The site on this target, a MarR family transcriptional regulator from Acidimicrobiales, is crowded with arginines, interspersed with a few nonpolar and small polar side chains. Arginine ends in a positive charge but reaches it through a hydrocarbon stem, so a binder can meet it with an acid, a hydrogen bond acceptor or a greasy surface. The problem is which to offer where. All structures and binding outcomes here are computed, and none comes from an experiment.

Target sequence: MDDHSADDVDLSTSADIDRLRVALIRVSRRIRTQARGDFSPSQLAVLGTIINHEPLTNSEIAEREHVRASTTSKIVDTLERAGLVRRTPDPDDRRRVQISVTDDGQVYADEVRAAGRTWLARQLEALDAGDVAIIGAAVPALERLLIGEPD

Starting binder sequence: GEEERRVRREVFEAYREDQEDAYEDFLMEYEDINGDDDDDDDDDDDEEAEIEALVAAFMEYMLDLMLYARDELRRRLRALR

In silico complex, binder last:
Amino acid sequence: MDDHSADDVDLSTSADIDRLRVALIRVSRRIRTQARGDFSPSQLAVLGTIINHEPLTNSEIAEREHVRASTTSKIVDTLERAGLVRRTPDPDDRRRVQISVTDDGQVYADEVRAAGRTWLARQLEALDAGDVAIIGAAVPALERLLIGEPD
Amino acid sequence: GEEERRVRREVFEAYREDQEDAYEDFLMEYEDINGDDDDDDDDDDDEEAEIEALVAAFMEYMLDLMLYARDELRRRLRALR
Repeated sequence: MDDHSADDVDLSTSADIDRLRVALIRVSRRIRTQARGDFSPSQLAVLGTIINHEPLTNSEIAEREHVRASTTSKIVDTLERAGLVRRTPDPDDRRRVQISVTDDGQVYADEVRAAGRTWLARQLEALDAGDVAIIGAAVPALERLLIGEPD
Repeated sequence: GEEERRVRREVFEAYREDQEDAYEDFLMEYEDINGDDDDDDDDDDDEEAEIEALVAAFMEYMLDLMLYARDELRRRLRALR
């Protein structure tokens, strides 16, 4: 292979590994910010957790997110004020409160995902076909990295 | 020259934009943890630990951005030659 003029990324060095790490973080953040509105990353994460596992108590959300219960309560307050989640009494214990997503909350979450996808698709369209093919071929390898995680 | 100045401007503007977005996220995350001054949360170490972790991650990322921008500038200026 002739690379006397190439600026190839060689992932065998810590500098190139750092370059990959930062590039991934930057792309991920750009995807997320396309439709985040005024919500923090944690607020969006909590909304997603509620959508996937509703109904949940505040304590159950806090456990899943590894966040203090008081911090979770503030996040849920924000989401409720925005109309994305609702608190309702637990039918089996009226002193307990269950948290679930509203129709608006589901629509909002879907819009955030779609906006990020749309942005990424547009960025891919701006690349040449060779770069797109390289990125596409990398996807299964990136997925394998996550599966192979040690405890 | 003019191309060099354009490259420097482009790299700096992207870096500044990334910094501003990261700082905005940091502020919102900080308010999630410590948004009520009258709440004497049991003043346990868990709140302090959450804040310390958030600050450490933010500062680490700001350093990453600076180093990335420095290296990007070096690469682009070298390509002009």

The starting binder, an acidic 81-residue miniprotein that faces the site with two helices, is the first baseline. Every mutation is in the binder, and each mutant is made from the current baseline and compared with it.

Y61Q replaces a tyrosine in the second helix that rests against the target's Ile25. Computed binding goes down sharply, and the mutant cannot be placed on the target with any certainty. Glutamine is smaller and more polar, so it probably fails to cover the isoleucine as the ring does.

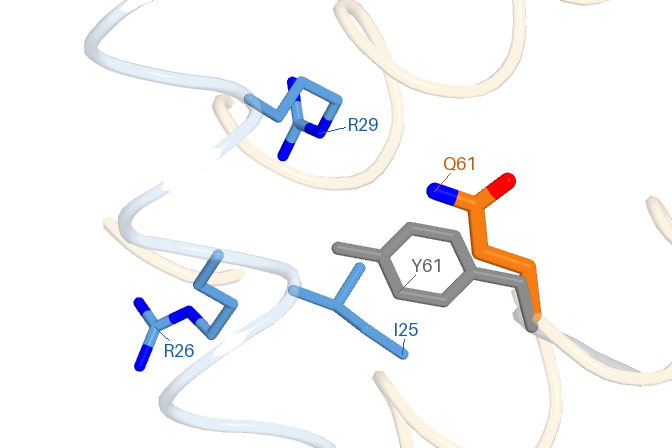
Y61Q laid onto the baseline pose near target Ile25, Arg26 and Arg29, with the old side chain gray, the new one orange and target residues blue. Only one of the repeated predictions is pictured each time, with dashes for its possible hydrogen bonds; only those that persist from model to model count as bonds in the text.

D18P changes an aspartate in the first helix that forms salt bridges with the target's Arg26 and Arg30. The mutant is predicted to bind far more weakly, with no reliable docking geometry. Proline removes the charge and also lacks the backbone NH that a helix needs, so lost pairing and a distorted helix could both contribute.

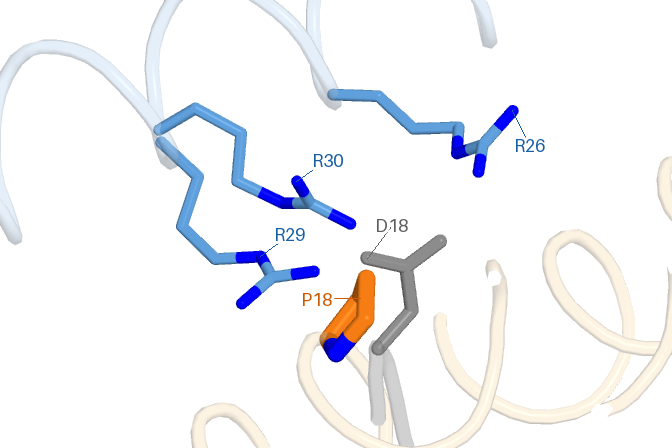
D18P superimposed on the baseline pose, with target Arg26, Arg29 and Arg30.

E24D+L65E shortens a glutamate paired with the target's Arg36 and puts an acid in place of a leucine lying against the target's Arg26. The pair is disfavored by the calculation, and its position on the target is uncertain. A nearby arginine may not be enough to justify trading nonpolar contact for charge, but the effect of L65E cannot be separated from that of the shorter acid.

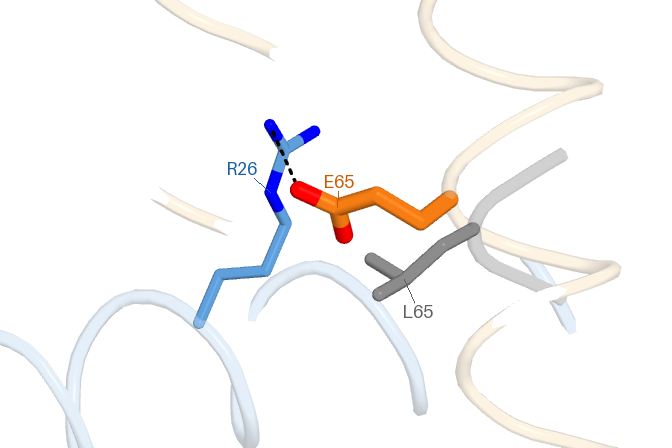
The L65E mutation beside target Arg26.

D18R+D41R reverses the charge of the aspartate that bridges to target Arg26 and Arg30, and of another that has no lasting contact with the target. This mutant is expected to be a much weaker binder, and no trustworthy complex emerges. Arg18 would face like charges, which is a plausible cause, although D41R may share the blame. Both mutants that lose Asp18 fare badly, consistent with a need for its carboxylate.

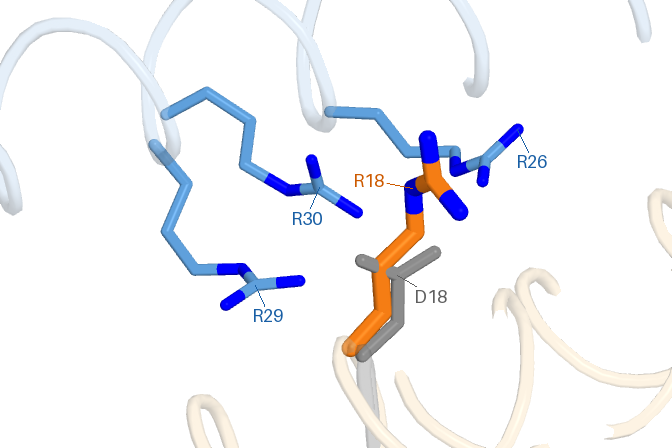
D18R overlaid on the baseline pose among target Arg26, Arg29 and Arg30.

A14D+I33Q alters an alanine that only grazes target Arg26 and an isoleucine whose backbone hydrogen bonds to target Lys74. Computed binding is essentially unchanged, so the baseline stays. Asp14 gains a salt bridge with target Arg30, while Gln33 merely brushes target Thr71 and the bond from position 33 to Lys74 is gone. The binder's Glu50 also loses its hydrogen bonds to Thr71 and the backbone of target Arg68. The gain and the losses may cancel.

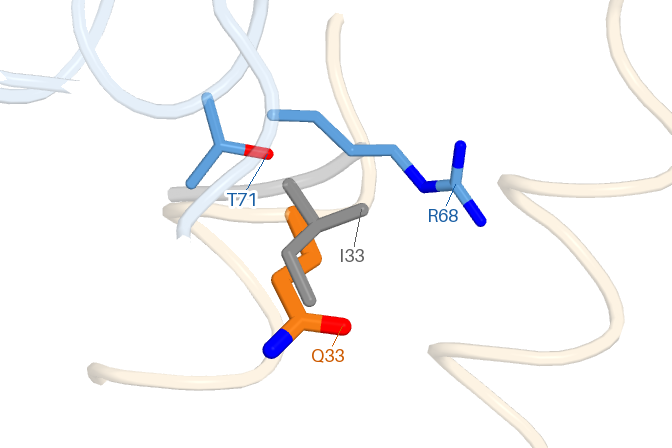
The I33Q mutation with target Arg68 and Thr71.

E29V+N34R takes a glutamate that contacts target Pro41 and Ser42, hydrogen bonding to the serine's side chain and backbone, along with a loop asparagine at the fringe of target Lys74. Computed binding goes down, and the binding mode is left unresolved. Valine's side chain cannot make those hydrogen bonds, and the new arginine would bring positive charge near a lysine. Either could account for the drop.

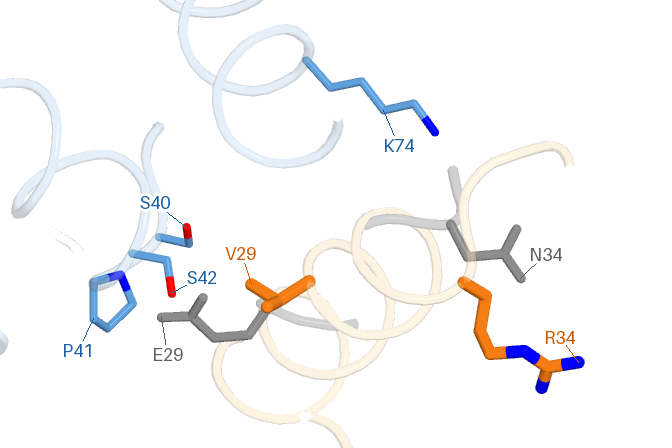
E29V+N34R with target Ser40, Pro41, Ser42 and Lys74.

M28Y swaps out a methionine nestled against the target's loop at Phe39 and Ser40. The calculation strongly disfavors it and settles on no dependable pose. Methionine is slim and flexible, and a rigid aromatic ring probably cannot follow the loop's contour in the same way.

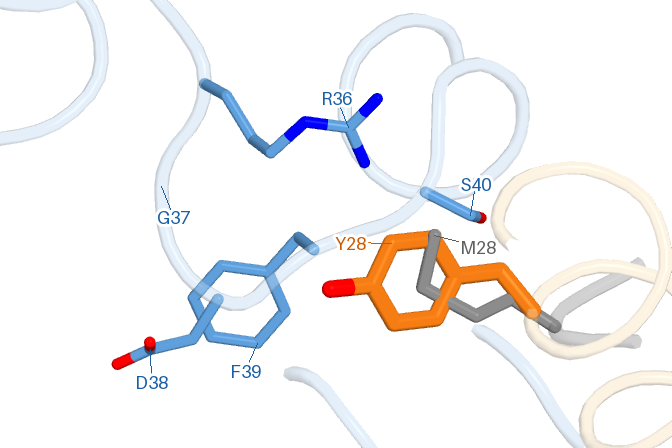
M28Y beside the target loop from Arg36 to Ser40.

Y68E exchanges a tyrosine lying across target Val22 and Arg26 for an acid. The mutant is predicted to bind much more weakly, and where it would sit is unclear. Glutamate could in principle pair with the arginine, but it offers the valine little. The broad face of the ring seems to matter more here than an added charge.

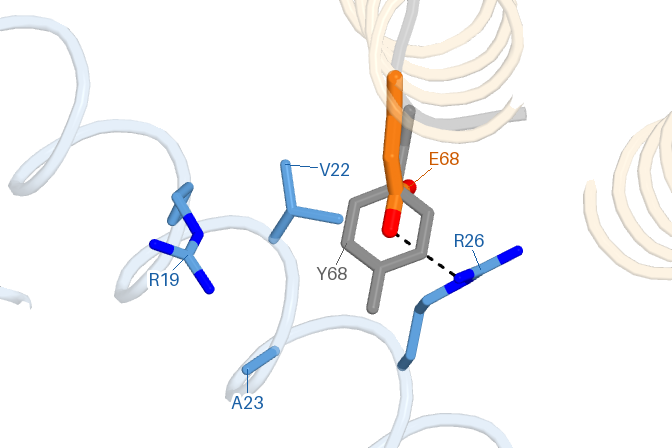
Y68E with target Arg19, Val22, Ala23 and Arg26.

E50R reverses a glutamate that leans on target Arg68 and hydrogen bonds to its backbone and to target Thr71. A weaker binder is expected, with no well-defined arrangement on the target. The likely reason is that arginine cannot accept hydrogen bonds as the carboxylate does, and it would repel Arg68.

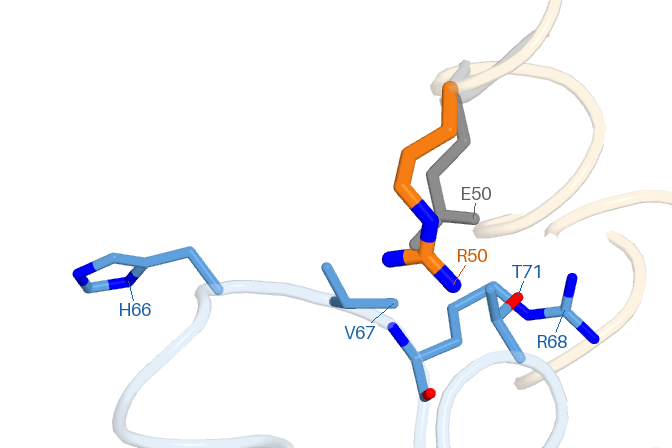
E50R placed on the baseline pose, with target Val67, Arg68 and Thr71.

A14N returns to the alanine at the margin of target Arg26, this time alone. Computed binding goes up, and the mutant becomes the baseline. Asn14 makes a backbone hydrogen bond to target Arg30. Elsewhere, binder Asp21 gains contact with target Arg29, Met28 with target Arg36 and Tyr68 with target Ala23, while Asp46 loses contact with target Arg68 and Glu50 loses its bond to that residue's backbone. Alanine has the same backbone groups, so the benefit may come from a small shift in how the binder is seated.

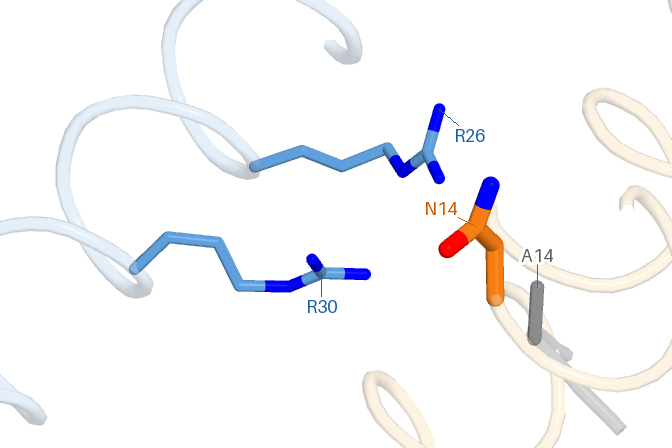
A14N with target Arg26 and Arg30.

D21W puts tryptophan in place of an aspartate that now touches target Arg29 and Thr33 and forms a salt bridge with target Arg36. Computed binding falls steeply, and the model yields no convincing complex. The salt bridge is necessarily lost, and the bulky indole may be too large for the space between the binder's helix and the target's.

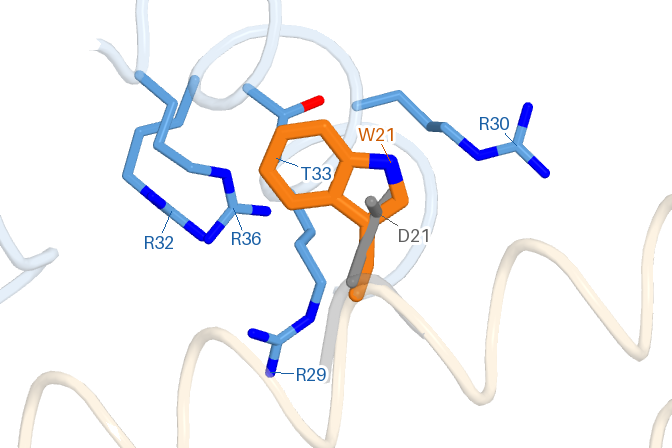
D21W set onto the baseline pose, with target Arg29, Arg30, Arg32, Thr33 and Arg36.

D40E lengthens a loop aspartate that makes only glancing contact with target Lys74. The calculation rates it about level with the baseline, and it is not kept. Glu40 finds no persistent partner on the target, so exchanging one acid for another at this peripheral position probably changes little.

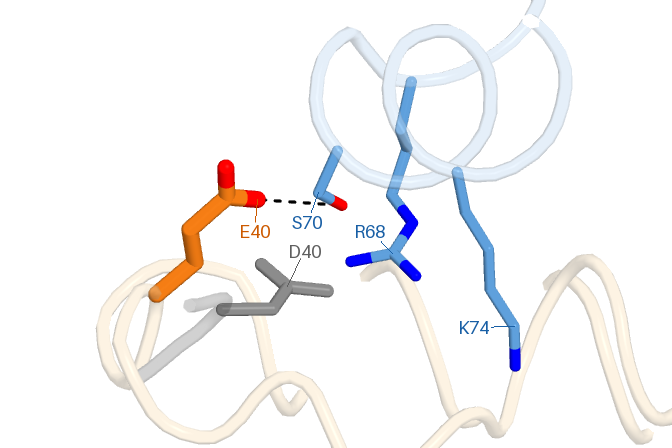
D40E with target Arg68, Ser70 and Lys74.

L65F enlarges the leucine that lies against target Arg26. The mutant is expected to be a far weaker binder. Phe65 does reach more of the target, touching Val22 and Ile25 as well as Arg26, and binder Tyr61 gains a hydrogen bond to target Arg29. However, binder Glu17 loses its packing against target Arg30, Asp18 against Arg26 and Tyr68 against Ala23. The ring may act as a wedge, adding contacts of its own while loosening those around it.

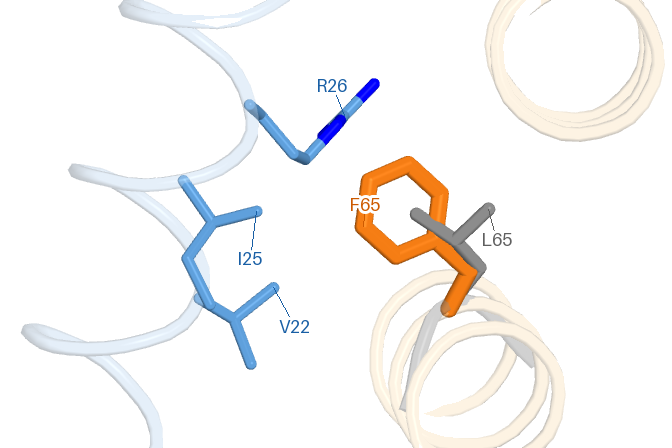
L65F against target Val22, Ile25 and Arg26.

D25E+M66R lengthens an aspartate that pairs with target Arg29, Arg32 and Arg36 and touches target Pro41, and replaces a methionine with no regular target contact. The pair is favored by the calculation and is carried forward as the baseline. Glu25 keeps those interactions and adds packing against Arg36, while Arg66 stays off the interface. Binder Glu50 regains its bond to the backbone of target Arg68, and Tyr61 now touches Arg29, which Asp21 no longer does. The longer acid may fit the arginine cluster better, but neither mutation is tested alone, and M66R could act indirectly.

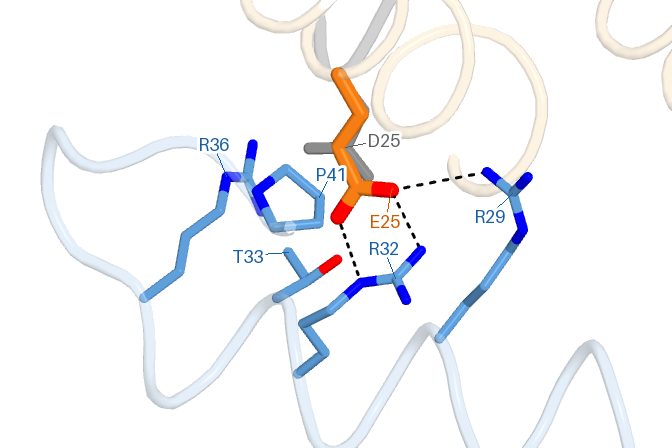
D25E among target Arg29, Arg32, Arg36 and Pro41.

D21I changes an aspartate that, in this baseline, only rests against target Thr33. The mutant is predicted to bind more tightly and takes over as the baseline. Ile21 contacts both Thr33 and target Arg30, although binder Glu25 gives up its packing on Arg36. A compact nonpolar side chain probably suits the threonine's methyl group and the arginine's stem. That would point to bulk as the trouble with tryptophan, though D21W was made on an earlier baseline where the aspartate still had a salt bridge to lose.

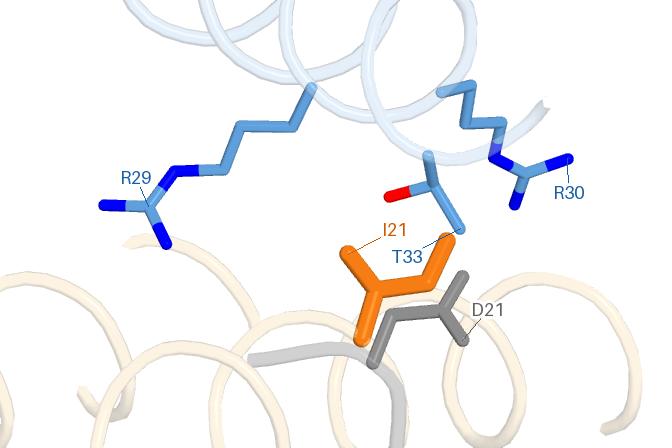
D21I with target Arg29, Arg30 and Thr33.

E24K reverses the glutamate paired with target Arg36. Computed binding holds roughly steady, and the baseline is retained. Lys24 forms a salt bridge with target Asp38 instead, while binder Met28 loses contact with Arg36. With partners of both signs within reach, this position can apparently trade one ion pair for another.

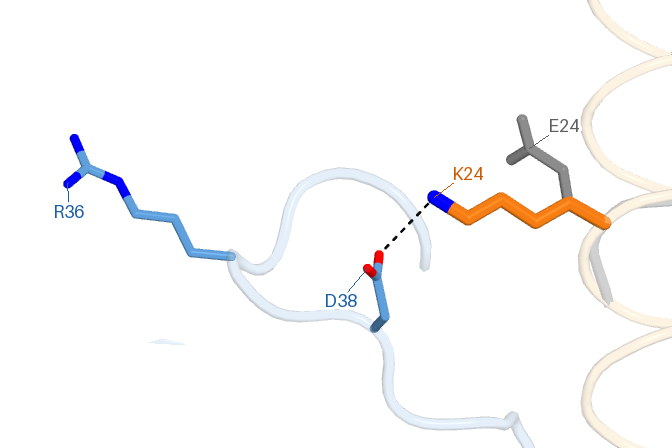
E24K with target Arg36 and Asp38.

Y61D+Y68F alters the tyrosine on target Ile25 and Arg29 and the tyrosine spanning target Arg19, Val22, Ala23 and Arg26. Computed binding goes down, and the pair is set aside. Asp61 forms a salt bridge with Arg29 but leaves Ile25, and Phe68 keeps only Val22 and Arg26. Binder Glu25 gains packing on target Arg29 and Arg36, while Asn14 loses a hydrogen bond to target Arg30 and Ile21 loses contact with it. As with Y61Q, uncovering Ile25 may be costly, but the missing hydroxyl at position 68 could also contribute.

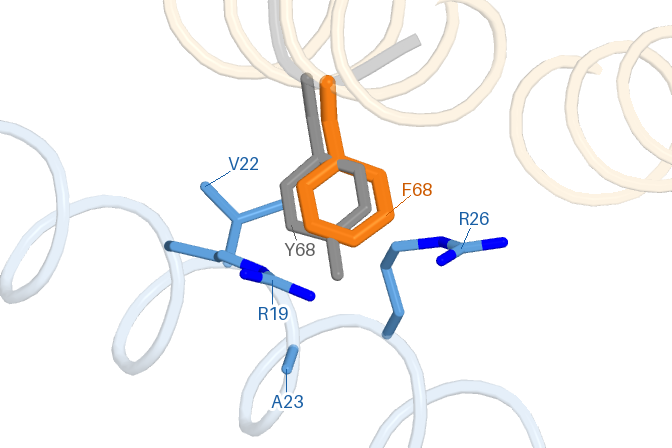
Y68F with target Arg19, Val22, Ala23 and Arg26.

The best design overall carries A14N+D21I+D25E+M66R. It is predicted to bind far more tightly than the starting binder, and its interface is modelled with confidence.

Final binder sequence: GEEERRVRREVFENYREDQEIAYEEFLMEYEDINGDDDDDDDDDDDEEAEIEALVAAFMEYMLDLRLYARDELRRRLRALR

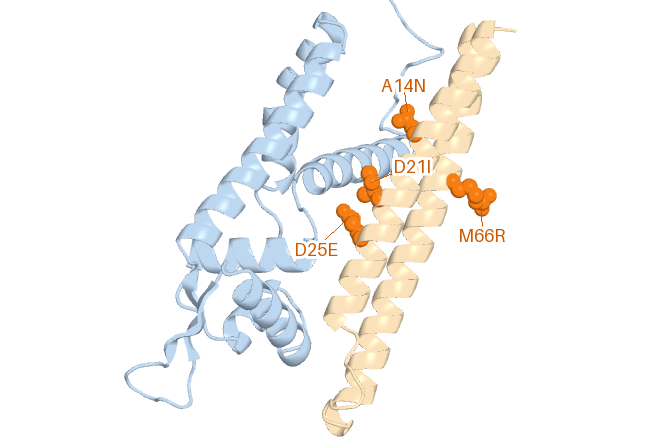
The whole final complex, with the target pale blue, the binder pale orange and the side chains that differ from the start shown as orange spheres.

For this target, the predictions favor acids placed where they meet arginines directly. On the binder's first helix, Asp18 pairs with target Arg26 and Arg30, Glu17 with Arg30, and Glu25 with Arg29, Arg32 and Arg36. Other acids supply hydrogen bonds: Glu29 to target Ser42, Asp32 to target Ser40 and Gln43, and Glu50 to target Thr71, alongside its salt bridge with Arg68. Asparagine is favored over alanine at binder position 14, where it hydrogen bonds to Arg30. Position 24 tolerates either glutamate or lysine, and loop position 40 either acid.

Between the charges, the predictions favor nonpolar side chains of the right size: a compact isoleucine at binder position 21, a flexible methionine at 28, leucine at 65, and tyrosines at 61 and 68 to cover target Ile25 and Val22. They argue against aromatic bulk at 21, 28 and 65, against smaller polar or acidic replacements for those tyrosines, against proline at 18, and against positive charge at 50 and probably at 18. An added contact or salt bridge does not by itself raise computed binding, and it appears most useful when the surrounding fit survives.